# Substitutions in a minibinder against ribosome-binding factor A

The starting design was a 63-residue minibinder that laid two helices against ribosome-binding factor A from Alphaproteobacteria. All structures and binding changes were computed, and none was checked by measurement.

Target sequence: MGKTAGKMPSQRQLRVAEEIRHALVNIFQRGELRDPQLANISVTVSEVRVSPDLKKAIAFVTPFGGGEAEPLITAMGRATPFIRHRLGQELTLKFVPTISFQADHSFDYAERISEVLRSAVSGSKR

Starting design: DEIRERIIKALKVLKKKLQKHSQAYFNVVKYSGDEEERAKFGKKLRYANGLIRDVQMAIDILQ

Predicted complex (target, then binder):
Amino acid sequence: MGKTAGKMPSQRQLRVAEEIRHALVNIFQRGELRDPQLANISVTVSEVRVSPDLKKAIAFVTPFGGGEAEPLITAMGRATPFIRHRLGQELTLKFVPTISFQADHSFDYAERISEVLRSAVSGSKR
Amino acid sequence: DEIRERIIKALKVLKKKLQKHSQAYFNVVKYSGDEEERAKFGKKLRYANGLIRDVQMAIDILQ
């Protein structure tokens, strides 16, 4: 049996993802990132997804408290080799997955929904 | 109906992501010793929770 339905991560994927998320939070809280664009920004890690073979991970991030994600993603890209080395020190895994960072656009999507609902509700009581 | 269900599932995923942000803001309000910081993130918490309610309303309308 191959696990071909990508809808349900295994328990192993979930455990590794949470380990990675926790380690990233620790790395960011310790201020070990020397990048000037990261020094004044706290980072929220909302989700980590890990591939079925455990070799790749995607971390979804946004500036803590909101703000523009694109400069953060660019700076995280530059810091990725350092972050991966630090993950190797924090994790108990046999090998460290390659990691990439993507923006969390949840607020943008929710704001759009909120705008639509306000327009529809204000016009519906007639 | 299949399209409606897909939209509902996407909205539920969005709601869960917003809830993680709301939890992070709540932790700042709860644990920060800085009054200005607590007030700032209190506003952010209320804003995030308002968006969560709107996303839930959209789910309810579609169900």

The binder's first helix crossed the target's strand residues Thr44, Ser46 and Glu47, while its second ran along the target helix from Phe107 to Leu117. Both met target Phe107, Ala110 and the loop carrying Phe64 and Gly65. Each substitution was made on the baseline, meaning the best design so far.

## Round 1: p.Met57Ile

When p.Met57Ile was modelled, it came out level with the baseline. Both side chains rested against target Leu117 from the second helix, suggesting that either nonpolar shape served. Met57 stayed.

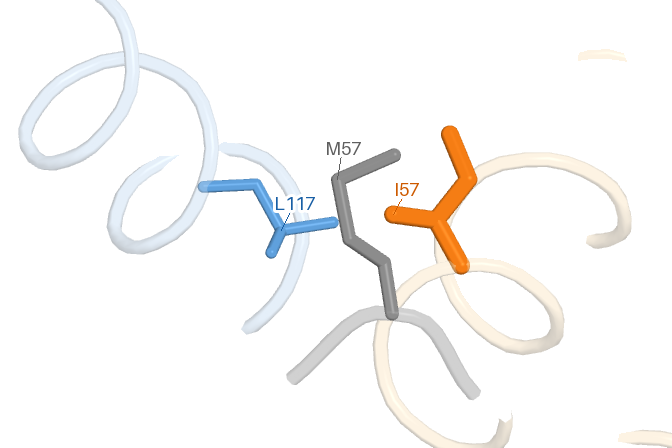
Binder p.Met57Ile beside target Leu117, with the old side chain gray, the new one orange and the target blue. Only one of the repeated predictions is pictured each time, with dashes for its possible hydrogen bonds; the description keeps to bonds found in a majority of the models.

## Round 2: p.Asp54Leu

For the p.Asp54Leu variant, predicted binding deteriorated. Asp54, on the binder's second helix, had hydrogen-bonded to target Ser114. Leucine still touched the serine but could not form that bond, and binder Met57 lost contact with target Leu117. Either loss may have contributed, and Asp54 was kept.

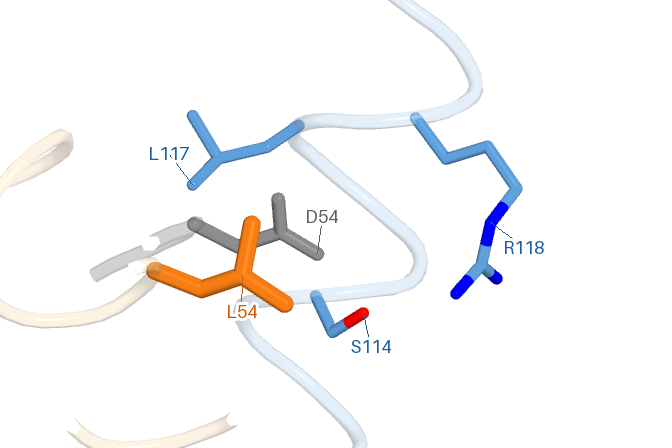
Binder p.Asp54Leu with target Ser114, Leu117 and Arg118.

## Round 3: p.Leu14Lys

By prediction, p.Leu14Lys left the binder holding the target far less tightly. From the first helix, binder Leu14 had nestled against target Ser106, Tyr109 and Ala110. The variant could not be placed reliably, but burying a charge in this largely nonpolar patch was a plausible cost. Leucine stayed.

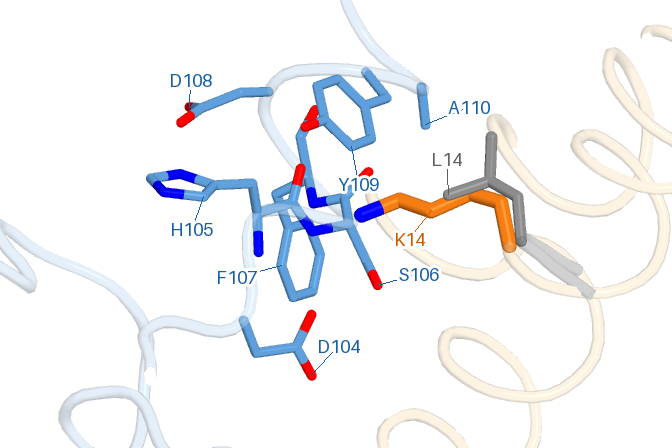
Binder p.Leu14Lys laid onto the earlier design's pose, near target Ser106, Tyr109 and Ala110.

## Round 4: p.Phe41Val

The p.Phe41Val variant kept roughly the same predicted affinity. Valine preserved this second-helix contact with target Phe64, and binder Lys17 settled against target Glu47. An aromatic ring seemed dispensable here, but the baseline was unchanged.

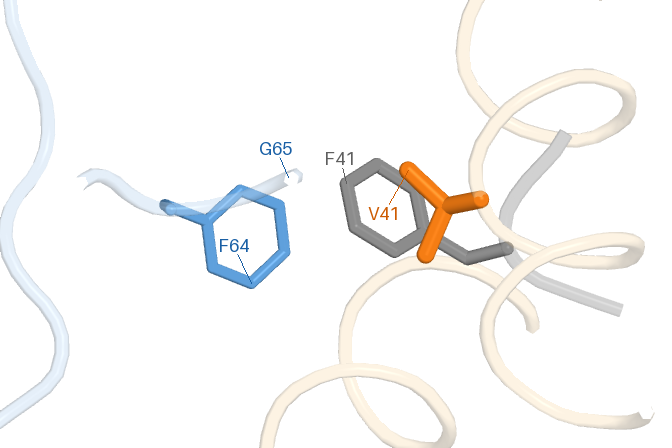
Binder p.Phe41Val with target Phe64 and Gly65.

## Round 5: p.Leu51Thr

Relative to the baseline, p.Leu51Thr was predicted to strongly disfavor complex formation. Leu51, on the binder's second helix, had covered target Phe107, Ala110 and Glu111. No dependable arrangement emerged for threonine, which may have been too short to fill that space. Leucine was retained.

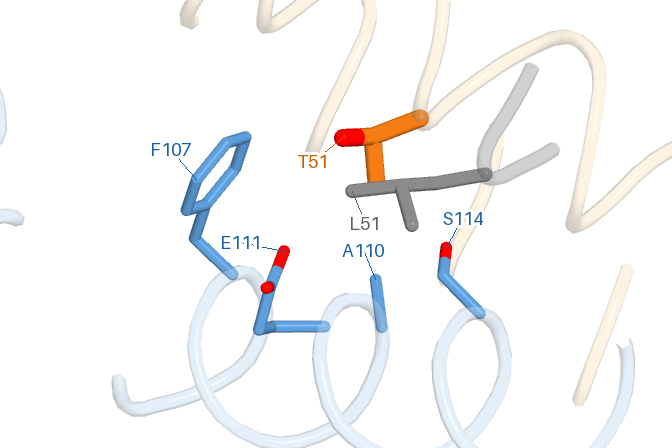
Binder p.Leu51Thr with target Phe107, Ala110, Glu111 and Ser114.

## Round 6: p.Lys44His

Once modelled, p.Lys44His finished about even with the baseline. The second-helix lysine had touched target Gly65 and hydrogen-bonded to its backbone, whereas histidine leaned on target Phe64. One loop contact may have offset the other. Lys44 remained.

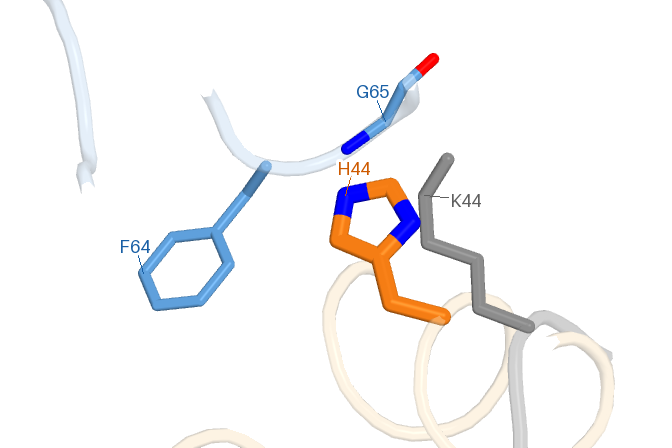
Binder p.Lys44His with target Phe64 and Gly65.

## Round 7: p.Leu14Arg

For the p.Leu14Arg variant, computed binding deteriorated sharply. It gave up the leucine that fitted against target Ser106, Tyr109 and Ala110, and its own placement was uncertain. As with lysine, a long, charged side chain seemed poorly suited to this patch, and it was discarded.

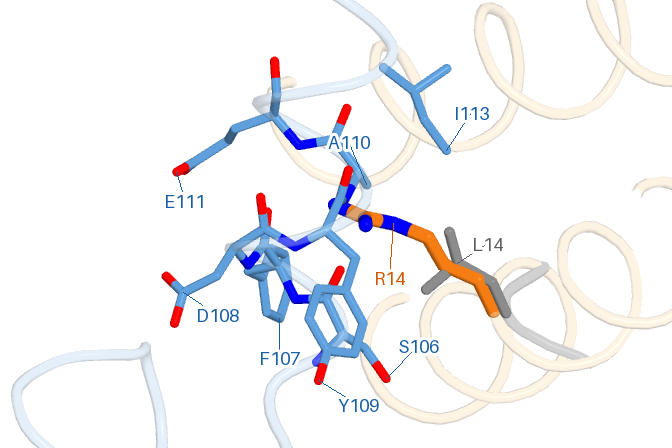
Binder p.Leu14Arg laid onto the earlier design's pose, near target Ser106, Tyr109 and Ala110.

## Round 8: p.Tyr47Arg

In the prediction, p.Tyr47Arg left binding about as tight as before. On the second helix, tyrosine's hydrogen bond to target Glu111 gave way to a salt bridge. Meanwhile, binder His21 lost contact with target Thr44, and binder Tyr25 with target Phe64, perhaps cancelling any benefit. Tyr47 stayed.

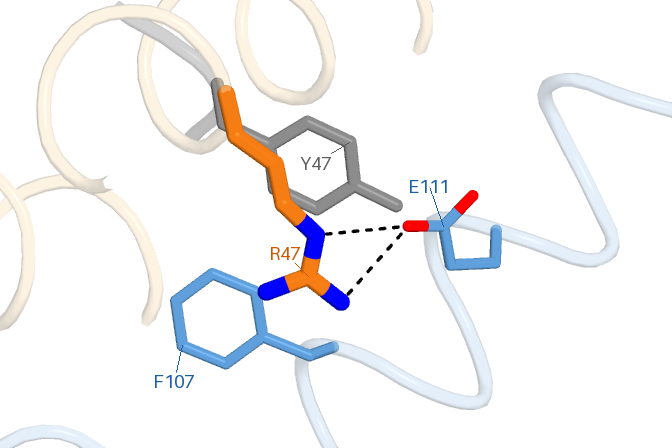
Binder p.Tyr47Arg with target Phe107 and Glu111.

## Round 9: p.His21Arg

The p.His21Arg variant lost predicted affinity. His21, on the binder's first helix, had sat among target Thr44, Thr62 and Phe107 while hydrogen-bonding to Asp104. Arginine could in principle pair with that aspartate, but no trustworthy placement was found. The site may have suited a compact ring better, and histidine was kept.

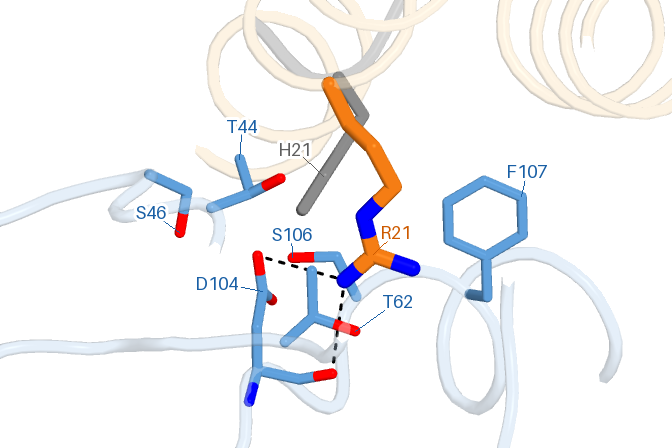
Binder p.His21Arg with target Thr44, Thr62, Asp104 and Phe107.

## Round 10: p.Lys9Phe

Against the baseline, p.Lys9Phe was predicted to strongly favor complex formation. The first-helix lysine had made no lasting target contact, whereas phenylalanine lay against Met8 and Pro9 in a target loop. Binder Lys17 also gained close contact with target Ser46, Glu47 and Ser106. Covering nonpolar loop residues with a ring probably explained much of the gain. This variant became the baseline.

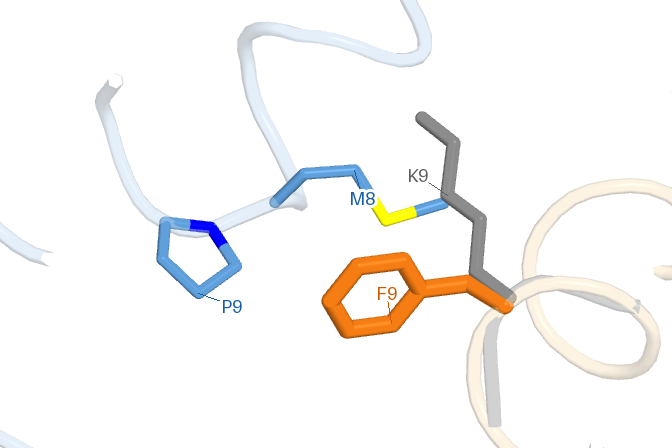
Binder p.Lys9Phe with target Met8 and Pro9, the old binder laid onto the new pose.

## Round 11: p.Met57Arg

When p.Met57Arg was modelled, it ranked alongside the baseline. Methionine had rested on target Leu117, while arginine only grazed Leu117 and Val121. Together with the isoleucine result, this suggested an undemanding position. Met57 remained.

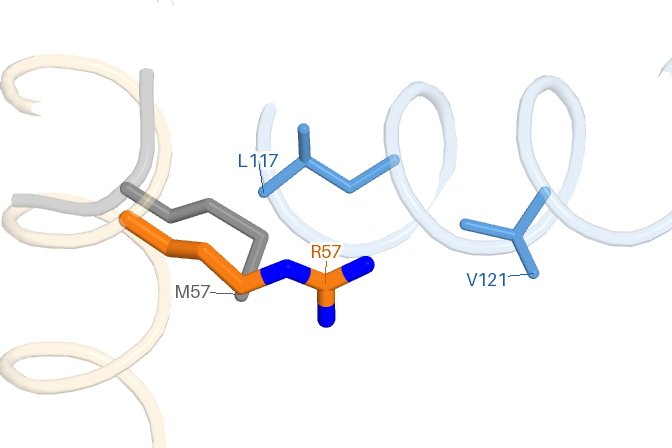
Binder p.Met57Arg with target Leu117 and Val121.

## Round 12: p.Ala48Gly

For the p.Ala48Gly variant, predicted binding persisted largely unchanged. Removing the second-helix methyl group left only a glancing contact with target Phe107, and binder Tyr47 lost touch with the same residue. A new hydrogen bond from binder Lys17 to target Ser106 may have compensated. Ala48 stayed.

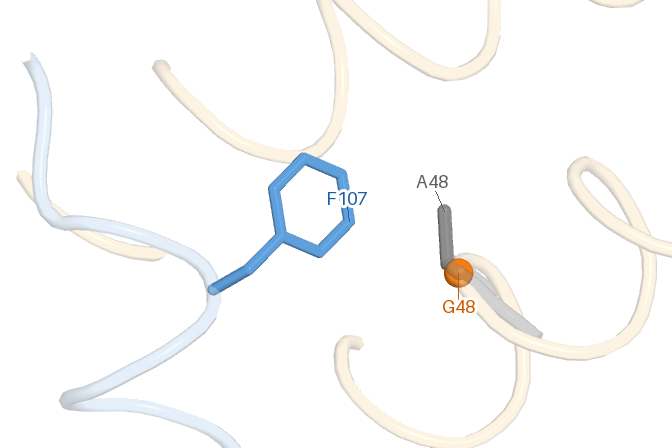
Binder p.Ala48Gly with target Phe107.

## Round 13: p.Val13Arg

By prediction, p.Val13Arg left the binder holding the target more tightly. Valine, on the first helix, had scarcely reached target Glu47. Arginine lay along target Glu47 and Arg49 and formed a salt bridge with the glutamate, apparently outweighing repulsion from Arg49. The substitution joined Phe9 in the baseline.

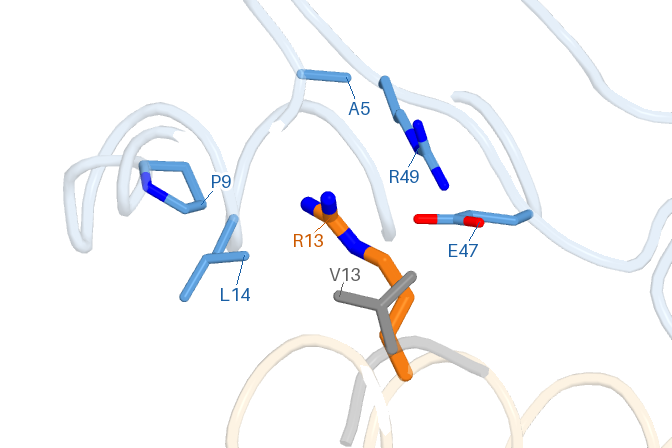
Binder p.Val13Arg with target Pro9, Leu14, Glu47 and Arg49.

## Round 14: p.Phe9Lys

The p.Phe9Lys variant lost a great deal of predicted affinity. Restoring lysine removed the contacts with target Met8 and Pro9, and binder Lys20 no longer rested on target Arg21. The ring evidently still mattered with binder Arg13 present, so Phe9 was kept.

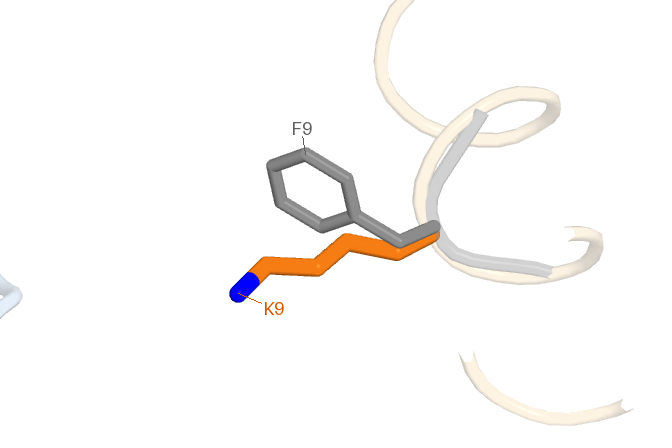
Binder p.Phe9Lys, the old binder laid onto the new pose, with no target residue close enough to draw.

## Round 15: p.Leu51His

Relative to the baseline, p.Leu51His seemed to leave modelled complex formation unaffected. Histidine retained leucine's contacts with target Phe107, Ala110 and Glu111 and added a hydrogen bond to Ser114. However, binder Leu14 and Val55 lost contact with target Ala110, and binder Tyr25 with target Phe107. Set beside threonine, tried on an earlier baseline, this suggested that bulk mattered more than strict hydrophobicity. Leu51 stayed.

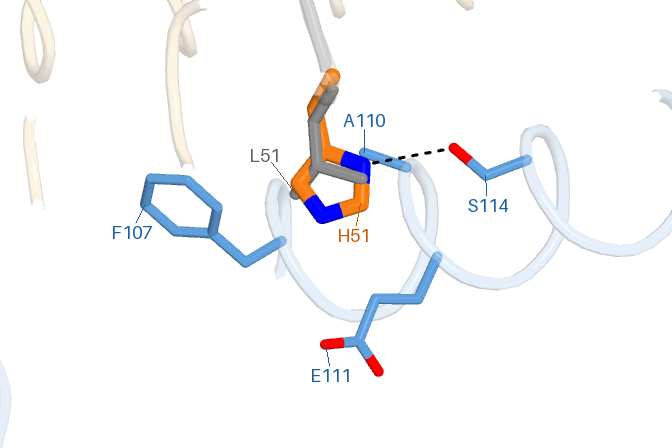
Binder p.Leu51His with target Phe107, Ala110, Glu111 and Ser114.

## Round 16: p.Glu5Trp

Once modelled, p.Glu5Trp came out level with the baseline. Neither residue engaged the target consistently from this early first-helix position, so the large ring apparently had nothing to cover. Glu5 remained.

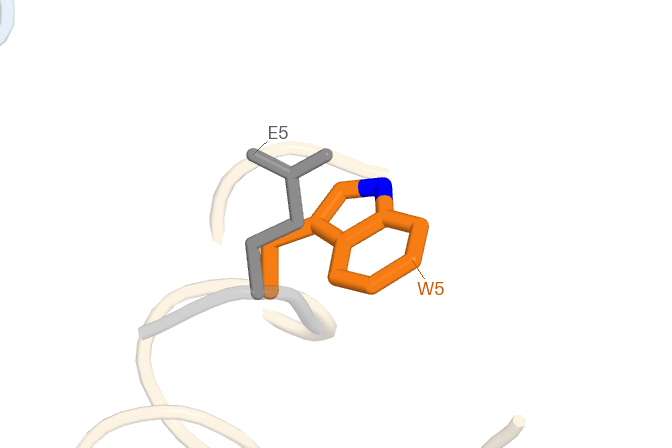
Binder p.Glu5Trp, with no target residue near enough to draw.

## Round 17: p.Lys20Arg

For the p.Lys20Arg variant, predicted binding improved. The first-helix lysine had lain against target Arg21 and Ser46. Arginine kept both contacts and added a salt bridge to target Glu18 and a hydrogen bond to the Ser46 backbone. Its broad guanidinium group probably allowed these extra interactions despite the nearby positive charge of target Arg21. The substitution was carried forward.

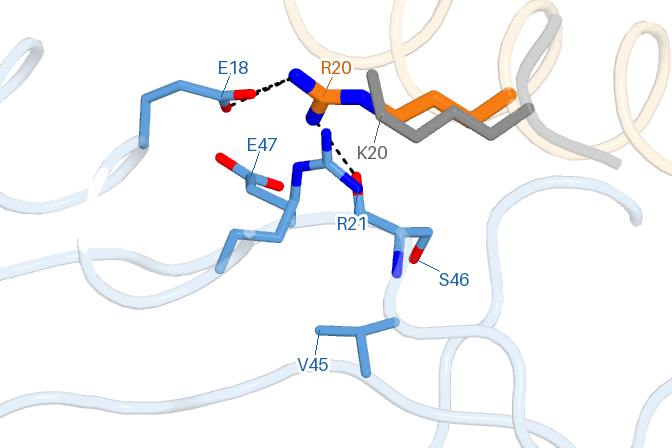
Binder p.Lys20Arg with target Glu18, Arg21 and Ser46.

## Final design: p.Lys9Phe/p.Val13Arg/p.Lys20Arg

The best design combined these three first-helix substitutions. It was predicted to bind far better than the start, and its interface was modelled with confidence.

Final sequence: DEIRERIIFALKRLKKKLQRHSQAYFNVVKYSGDEEERAKFGKKLRYANGLIRDVQMAIDILQ

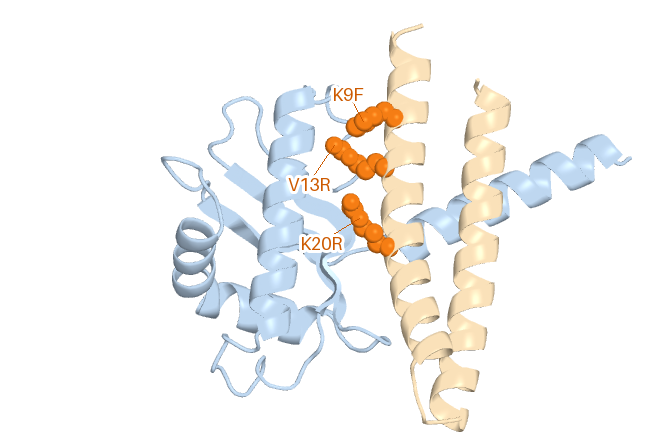
The whole final complex, with the target pale blue, the binder pale orange and the side chains that differ from the start as orange spheres.

## What this target wants from a binder

The predictions favored a well-filled core against the target helix around Phe107 and Ala110. That meant nonpolar leucine at binder position 14 and a side chain with the bulk of leucine or histidine at 51. Nearby, they favored binder His21 and Asp54, which hydrogen-bonded to target Asp104 and Ser114, respectively.

Beyond that core, they favored phenylalanine at binder position 9 to cover target Met8 and Pro9, and arginines at 13 and 20 to reach target Glu47 and Glu18. Binder positions 5, 41, 44, 47, 48 and 57 tolerated the substitutions tried, without benefit.

The choices to avoid, by these predictions, were lysine at binder position 9, a positive charge at 14 and a short threonine at 51, followed less severely by arginine at 21 and leucine at 54.